# Reading a Minibinder Interface on a YceI Family Protein

The target is a YceI family protein from Flavobacteriaceae: MGKSRISGMKKYFVFILIFWSCQLFAQQTFRTEMGEIQFDASTPLEDIYAINEKVNLILRDDGEIAVLLLVKEFDFKRKLMQEHFNENYVESDKYPKAYFTGKIDSFSLDKLTAESHSFILRGELTLHGVTRPVVTEVSISREEDTLNLRTEFIAKTEDYKIKVPKILFMKVGKEVQVSVSAQLNQT

The starting binder, a 64-residue minibinder and the first incumbent: QESDEDYSEEEKEAYKEYMGSSRFAKAVAKAAEAADDGENAQKVFQKYMEKYFKEKDEEEEEEQ

Computed backbone of the complex, before any changes:
């Protein structure tokens, strides 16, 4: 009877060690399906602004970041401008998705507090079927199991082969201010 | 060398080097291609990325 009880204790020790090993090497992922991207292509002649609130964003604890959005989910105040954006500029029927792949330099969850901390994000954005590098500063703060991420960068329409008709040149900016804001939850 | 593509020669080389050296970039591109252009796009993207991360985590555990 002592042998079976001692054997039972060894089985519990093995389970404990396995659990502790798994916890030591667990990876952490933070994600959202409701990330926000705003862009501003305004000129002195016309206010052109859009927002997409259905941005899929994934961040891993090693700093890998992936983003997906549907360009048709960009909302404009003016319906005609939204139609032109989708039909003539980004051609959303032909190129319905934009996505980003990147990595945050020297990212560590241990550095994060409730105050913002700045990092360099390096990656590539695919938009309108065209892929270009992006380097931007990203600000991240942490509250419990939630990360708040913000970044801003300039996208040039010509870099993505997005043609702005010459007649509209003075009304539609060729350099678009992009602002990203996301609240990521640990999964 | 420039071709029918609109990229400069430097951009082509930077892009090829990044894609060739990044397993993650290939996984994201695959996930984005698999995602449809409708309501399920986000869920499909997430599912493909979860599969990639699971495979990556298992490989790291085996290297321990």
């Amino acid at each position: 009877m002592g042998k079976s009880r001692i054997s039972g204790m060894k089985k519990y020790f093995v389970f404990i060690l396995i659990f502790w090993s798994c916890q030591l090497f667990a990876q952490q992922t933070f994600r959202t399906e409701m990330g926000e991207i705003q862009f501003d292509a305004s000129t002195p002649l016309e206010d052109i602004y859009a927002i997409n609130e259905k941005v899929n964003l994934i961040l891993r604890d090693d700093g890998e970041i992936a983003v997906l959005l549907l360009v048709k989910e960009f909302d404009f105040k003016r319906k005609l401008m939204q139609e032109h954006f989708n039909e003539n500029y980004v051609e959303s029927d032909k190129y319905p998705k934009a996505y980003f792949t990147g990595k945050i330099d020297s990212f560590s969850l241990d550095k994060l507090t409730a105050e913002s901390h700045s990092f360099i994000l390096r990656g590539e954005l695919t938009l309108h079927g065209v892929t270009r590098p992006v380097v931007t500063e990203v600000s991240i703060s942490r509250e419990e199991d939630t990360l708040n991420l913000r970044t801003e960068f300039i996208a040039k329409t010509e870099d993505y082969k997005i043609k702005v008709p010459k007649i509209l040149f003075m009304k539609v900016g060729k350099e678009v201010q992009v602002s990203v804001s996301a609240q990521l939850n640990q999964t | 060398q420039e071709s029918d593509e609109d990229y400069s020669e430097e951009e082509k080389e930077a892009y090829k080097e990044y894609m060739g050296s990044s397993r993650f970039a290939k996984a994201v591109a695959k996930a984005a291609e698999a995602a449809d252009d409708g309501e399920n796009a986000q869920k499909v993207f997430q599912k493909y990325m979860e599969k990639y991360f699971k495979e990556k985590d298992e490989e790291e555990e085996e290297e321990q």

Every structure and binding outcome here is computed by a model; none is a laboratory measurement.

## The loop after helix 3, and helix 3 itself

Predicted gain, loss or no change from D37E together with Q64E? A predicted loss, plain but not extreme, so the incumbent stays. In the incumbent, D37 sits in the loop between helices 3 and 4 and rests against the target's P96, while Q64, at the binder's C-terminal end, touches the target's F25. Both replacements lose these contacts. Glutamate keeps D37's negative charge but is longer, so the loop may be sensitive to side-chain length. With two substitutions made together, neither can be blamed alone.

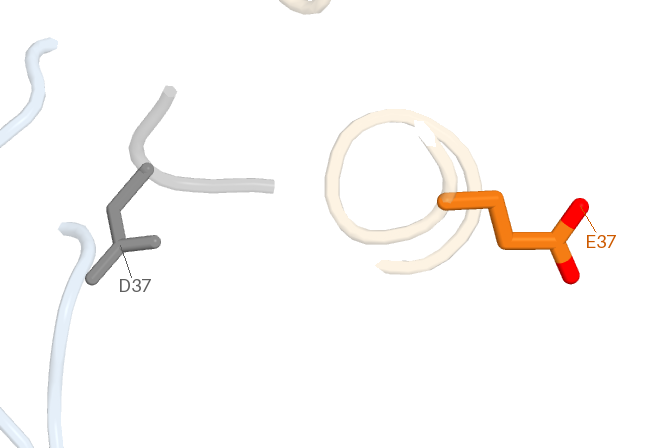
Close-up of D37E, old side chain gray and new one orange, with no target residue (these would be blue) close enough to be drawn. In every panel, a dashed line is a polar contact in that particular model; the text counts only contacts that most of the models share.

Is the candidate with F24L and A29G predicted to enhance binding? No, it is predicted to reduce it by a large margin, and the incumbent is kept. F24, on helix 3, lies against the target's E64, I65 and T101. Leucine there still meets E64 and T101 but loses I65. A29, further along the same helix, leans on the target's Y99, and glycine leaves only a faint contact. Both substitutions remove side-chain bulk, which probably thins the packing along this helix, though the pair doesn't show which matters more.

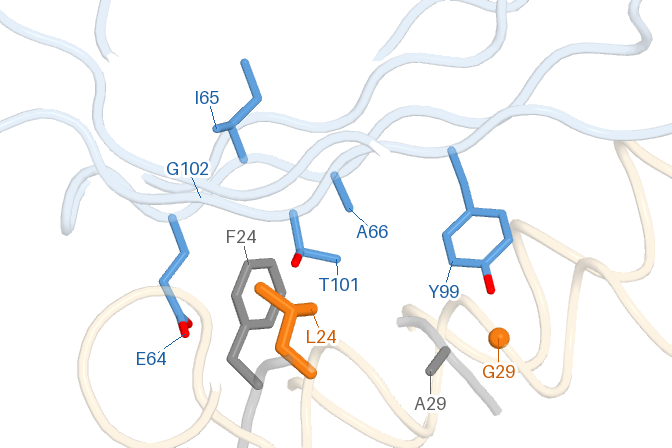
Close-up of F24L and A29G, with the target's E64, I65, A66, Y99, T101 and G102.

## Helix 2 and the binder's N-terminal end

Good or bad for predicted binding: Y18F with D37E? Bad, and strongly so by the model's estimate; the incumbent holds its place. Y18, on helix 2, touches the target's E124, and phenylalanine, which lacks tyrosine's hydroxyl, makes no lasting contact. At position 37, glutamate is left with only a marginal touch on P96. This is the second predicted loss that includes D37E, which makes the substitution suspect, but it has a partner both times.

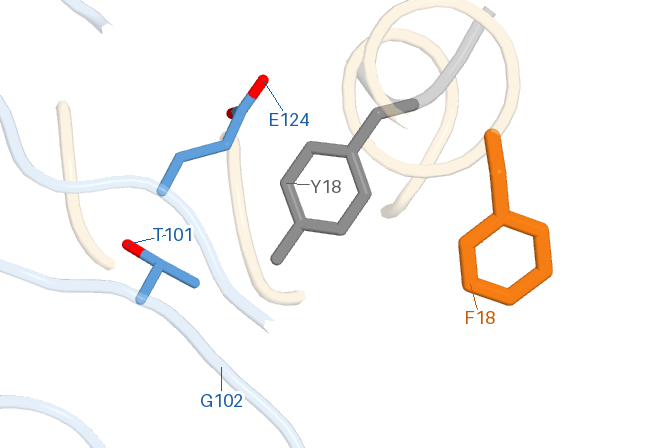
Close-up of Y18F, with the target's T101, G102 and E124.

How does the candidate carrying Y7Q and E33D compare with the incumbent in predicted affinity? It matches closely, and the incumbent is retained. Y7, in the loop near the binder's N-terminus, rests on the target's R132, a contact that glutamine gives up. The binder's E33, on helix 3, only grazes the target's K97, and aspartate, with the same charge, does the same. The Y7 contact is probably peripheral, since losing it goes with no predicted penalty.

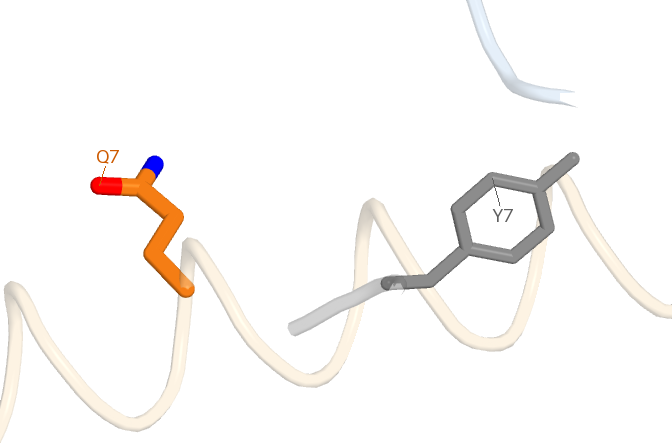
Close-up of Y7Q, with no target residue close enough to be drawn.

## Along helix 4

Predicted gain, loss or no change from F53L with D57N? A large predicted loss, so nothing is carried forward. In the incumbent, F53 on helix 4 packs against the target's I58 and R60. One turn further along, D57 forms a salt bridge with that same R60 and touches the target's Q27. The model can't place this candidate reliably, so its new contacts can't be read. Still, leucine gives up an aromatic ring and asparagine gives up the charge that pairs with R60, and either change could plausibly weaken this end of the helix.

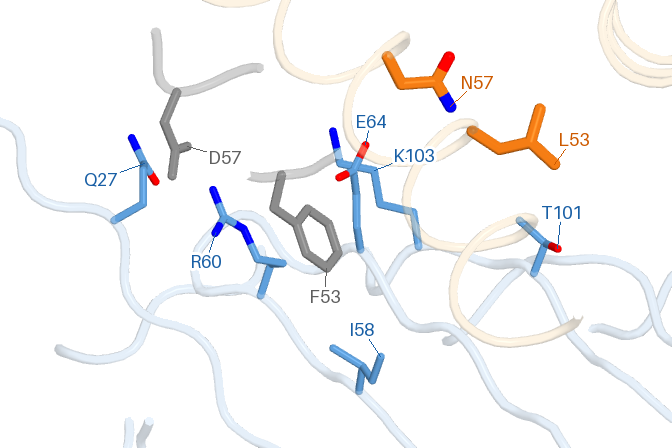
Close-up of F53L and D57N, with the target's Q27, I58, R60, E64, T101 and K103.

Is the candidate with Y18F and Q46M predicted to enhance binding? No, predicted binding is essentially unaltered, and the incumbent remains. Q46, in the middle of helix 4, hydrogen-bonds to the target's N56 and packs on it. Methionine can't keep that hydrogen bond, but it packs on R31, N56 and I58 instead. The added nonpolar contact may offset the lost polar one. Y18F again loses its touch on E124, yet here no large predicted loss follows, so that substitution alone doesn't account for the earlier one.

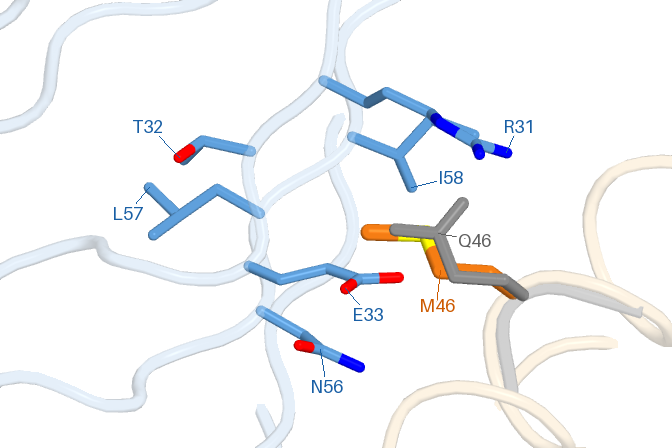
Close-up of Q46M, with the target's R31, T32, E33, N56, L57 and I58.

## Aromatic positions on helices 2, 3 and 4

Good or bad for predicted binding: Y18N and Y52N? Bad, by a wide predicted margin, and the incumbent stands. Y18 touches the target's E124 from helix 2, and Y52, on helix 4, only brushes E64. The model finds no dependable placement for the asparagine version. Two aromatic rings become small polar groups at once, which may cost more than these light contacts suggest, but the contacts themselves don't explain so large a drop.

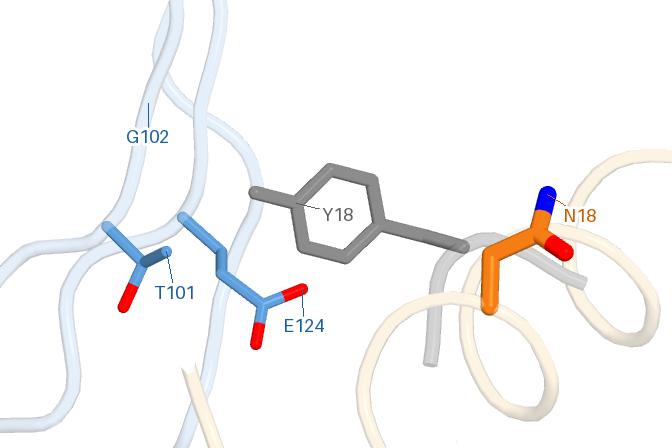
Close-up of Y18N, with the target's T101, G102 and E124.

How does the candidate with F24K and F53D compare with the incumbent in predicted affinity? It falls far short, and the incumbent is unchanged. Here F24 on helix 3 and F53 on helix 4 are replaced together: the first normally sits on E64, I65 and T101, the second on I58 and R60. The resulting pose is too uncertain to interpret. Lysine could in principle be drawn to E64, and aspartate to R60, but charge is a poor substitute for a ring beside I65 and I58. That is the likelier reading of the predicted loss.

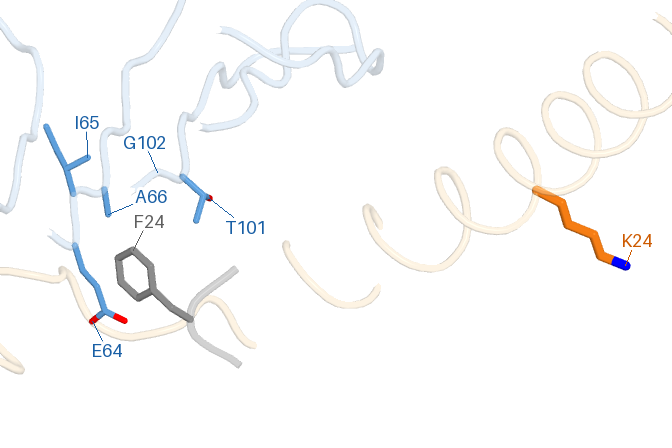
Close-up of F24K, with the target's E64, I65, A66, T101 and G102.

## The loop into helix 4

Predicted gain, loss or no change from E11K with A35Y? A severe predicted loss; the incumbent keeps its place. E11, on helix 2, has no lasting contact with the target. A35, in the loop after helix 3, uses its backbone to hydrogen-bond with the target's K97. The new pose can't be trusted, so the fate of that bond is unknown. Tyrosine is far bulkier than alanine, and crowding in this loop is a reasonable suspicion, though E11K also reverses a charge.

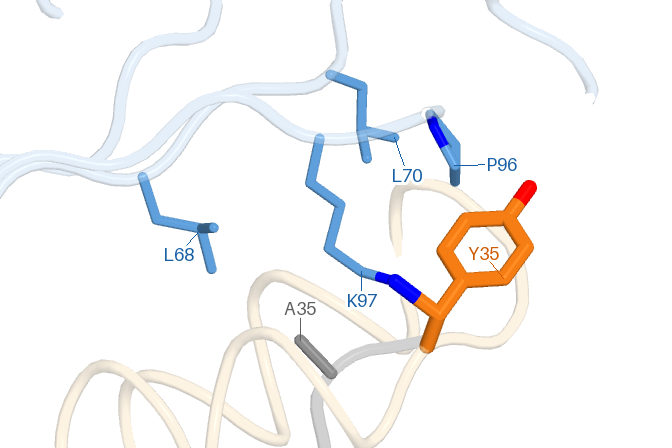
Close-up of A35Y, with the target's L68, L70, P96 and K97.

Is the candidate with D36G and F45L predicted to enhance binding? No, it is predicted to reduce it greatly, and neither substitution is adopted. D36, in the same loop, lies at the margin of the target's L70 and K97. F45, on helix 4, is much more engaged, packing on N56, I58, V67 and L68. The model offers no reliable pose for the replacement. Leucine is still nonpolar but smaller and not aromatic, so it may fill this largely greasy patch less well; glycine's effect on the loop can't be separated out.

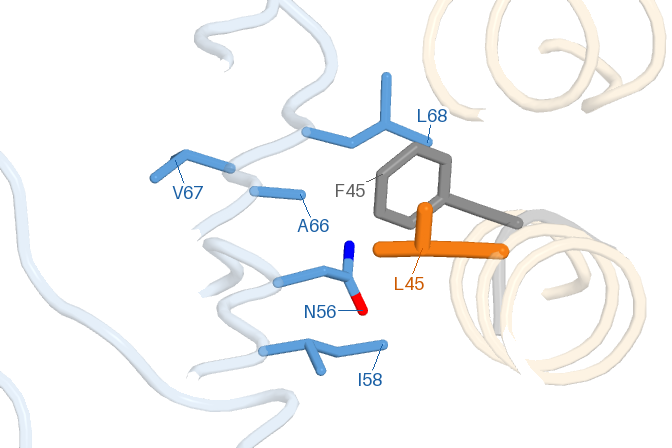
Close-up of F45L, with the target's N56, I58, A66, V67 and L68.

## Helix 3 and its neighbors

Good or bad for predicted binding: Y15L and F24N? Bad, with a large predicted drop, so the incumbent is kept. Y15, on helix 2, moves from touching the target's E124 to touching P133 once it is leucine. At position 24, asparagine gains a hydrogen bond to E64 but loses the packing on E64, I65 and T101. Nearby, V28 lets go of A66 and F53 lets go of I58. One polar bond probably can't replace the nonpolar packing that a phenylalanine provides here.

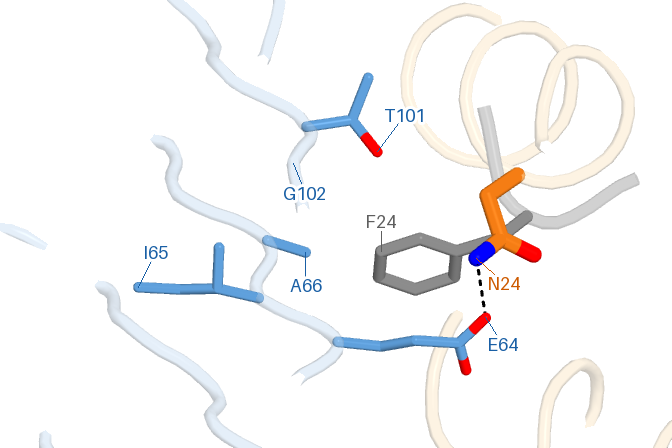
Close-up of F24N, with the target's E64, I65, A66, T101 and G102.

How does the candidate with V28I and Q42S compare with the incumbent in predicted affinity? It falls far behind, and the incumbent carries on. V28, on helix 3, packs on the target's A66 and T101. Q42, near the start of helix 4, hydrogen-bonds through its side chain to the backbone of the target's E33 and K54, and through its own backbone to N56. The candidate's pose is unreliable. Isoleucine is slightly larger than valine and serine shorter than glutamine, so a poorer fit is possible at either site, and the result doesn't say which.

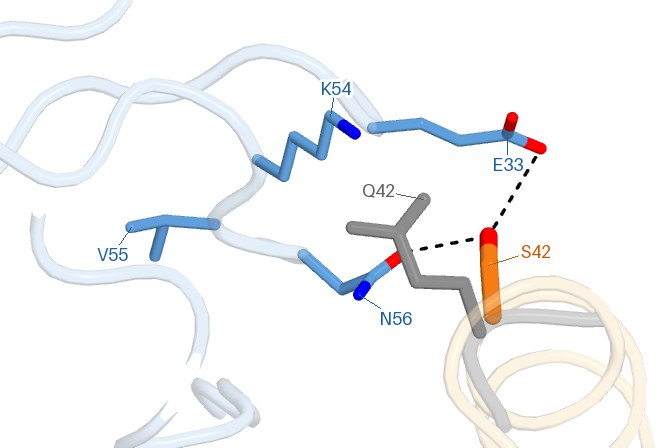
Close-up of Q42S, with the target's E33, K54, V55 and N56.

## Polar positions on helix 4

Predicted gain, loss or no change from Q42G with E61A? A plain predicted gain, and this candidate becomes the new incumbent, carrying both substitutions. Glycine has no side chain to reach E33 or K54, and only a faint touch on N56 remains. E61, near the end of helix 4, has no lasting target contact before or after. Elsewhere, Q46 gains a side-chain hydrogen bond to the backbone of the target's T32, and Y15 now touches P133. The contacts don't clearly explain the gain, but they do suggest that Q42's hydrogen bonds are dispensable.

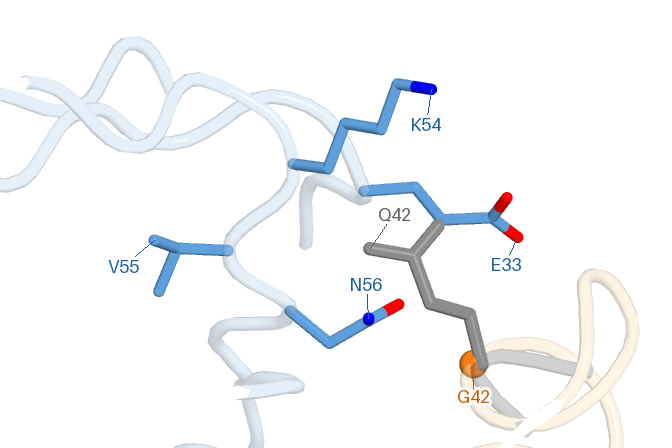
Close-up of Q42G, with the target's E33, K54, V55 and N56.

Is the candidate that adds Q46L and K56R to this new incumbent predicted to enhance binding? Yes, plainly, and it takes over as the incumbent with all four substitutions. Q46 had been hydrogen-bonding to R31, N56 and the backbone of T32. Leucine drops those bonds and packs on R31, E33, N56 and I58. K56, toward the end of helix 4, has salt bridges with the target's D62 and E64, and arginine keeps both, although it also sits near the like-charged R60. A nonpolar side chain beside I58 may be the helpful part, but the pair leaves that open.

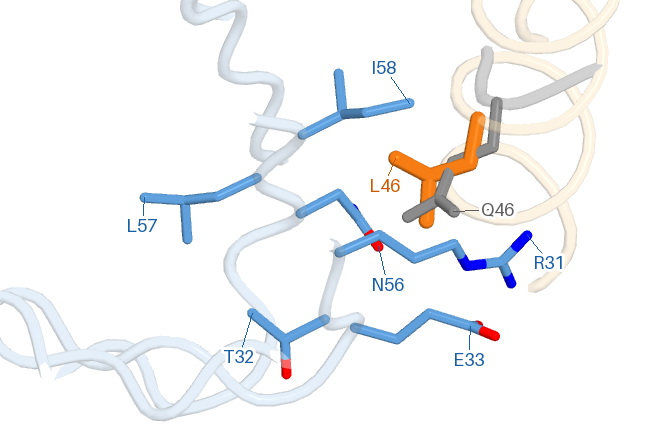
Close-up of Q46L, with the target's R31, T32, E33, N56, L57 and I58.

## Helix 2, the loop and helix 4 together

Good or bad for predicted binding: Y7W and G20R? Neither; the model rates the candidate about level, and the incumbent stays. Position 7 has no lasting target contact in this incumbent, and tryptophan finds none. G20, on helix 2, also starts without one. Arginine there forms a salt bridge with the target's D62 but comes close to K103, which is also positive. Attraction and repulsion may roughly cancel.

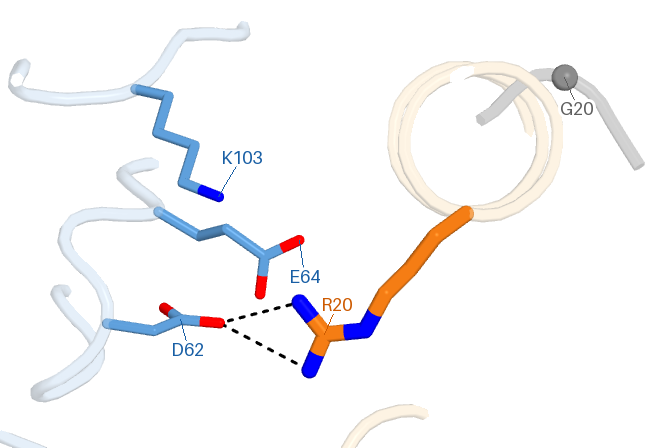
Close-up of G20R, with the target's D62, E64 and K103.

How does the candidate with A35H and E50W compare with the incumbent in predicted affinity? It falls far short, so the incumbent is retained. A35 again contributes its backbone hydrogen bond to K97, and E50, on helix 4, forms a salt bridge with the target's R31. The model settles on no trustworthy pose. Tryptophan has no negative charge to offer R31, a likely cost, while histidine is a second bulky side chain tried at position 35 with a poor prediction.

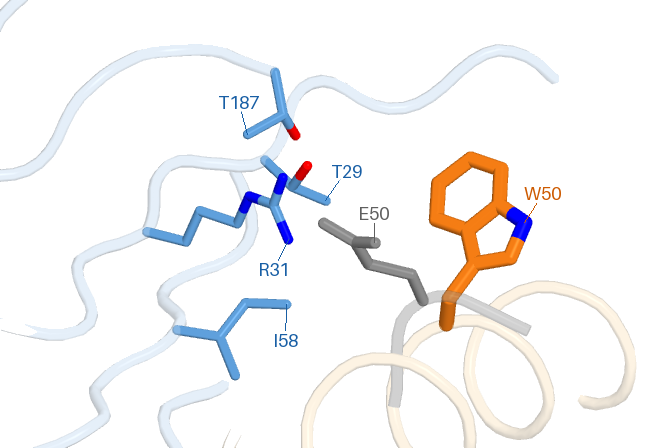
Close-up of E50W, with the target's T29, R31, I58 and T187.

Predicted gain, loss or no change from F24K with A41F? A large predicted loss, and the incumbent is not replaced. F24 still packs on E64, I65 and T101, and A41, at the start of helix 4, packs on the target's L70. The new pose is again too doubtful to read. Lysine puts a charge where a ring meets I65, and phenylalanine may be too large for A41's place against L70.

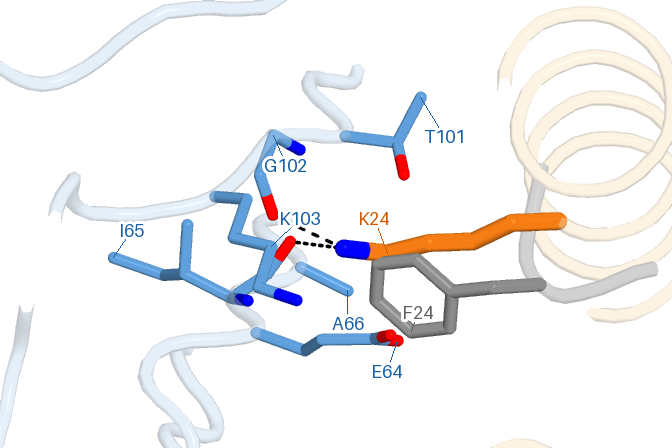
Close-up of F24K, with the target's E64, I65, A66, T101, G102 and K103.

The overall best is therefore the incumbent carrying Q42G, E61A, Q46L and K56R, predicted to bind far better than the starting design: QESDEDYSEEEKEAYKEYMGSSRFAKAVAKAAEAADDGENAGKVFLKYMEKYFKERDEEEAEEQ

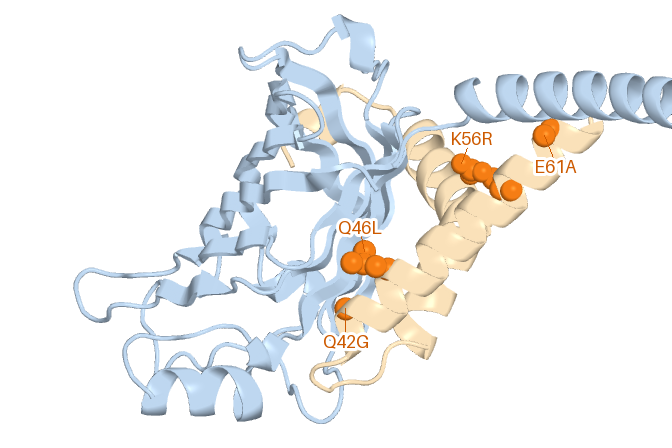
The whole final complex, target pale blue and binder pale orange, with the side chains that differ from the start as orange spheres.

## What this target wants from a binder

The predictions favor a nonpolar core flanked by matched charges. On helix 3, position 24 favors phenylalanine against E64, I65 and T101: leucine, lysine and asparagine all appear in candidates with large predicted losses, though always with a partner. On helix 4, F45 and F53 look similarly valuable against the target's nonpolar strand residues, with the same caveat. Position 46 accepts nonpolar side chains: methionine comes with no predicted change and leucine with a predicted gain.

Around that core, acids at 50 and 57 suit the target's R31 and R60, and a positive residue at 56 suits D62 and E64. Small residues seem safest at 35 and 41, and aspartate at 37.

What to avoid, then, is putting polar or charged groups in place of the core aromatics, bulk in the loop near K97, or an uncharged residue opposite R31. Hydrogen bonds aren't automatically worth keeping: those of Q42 and Q46 disappear in candidates predicted to improve. Position 7 appears tolerant, while position 18 remains unsettled. Because the substitutions came in pairs, these are leanings to test one at a time, not rules.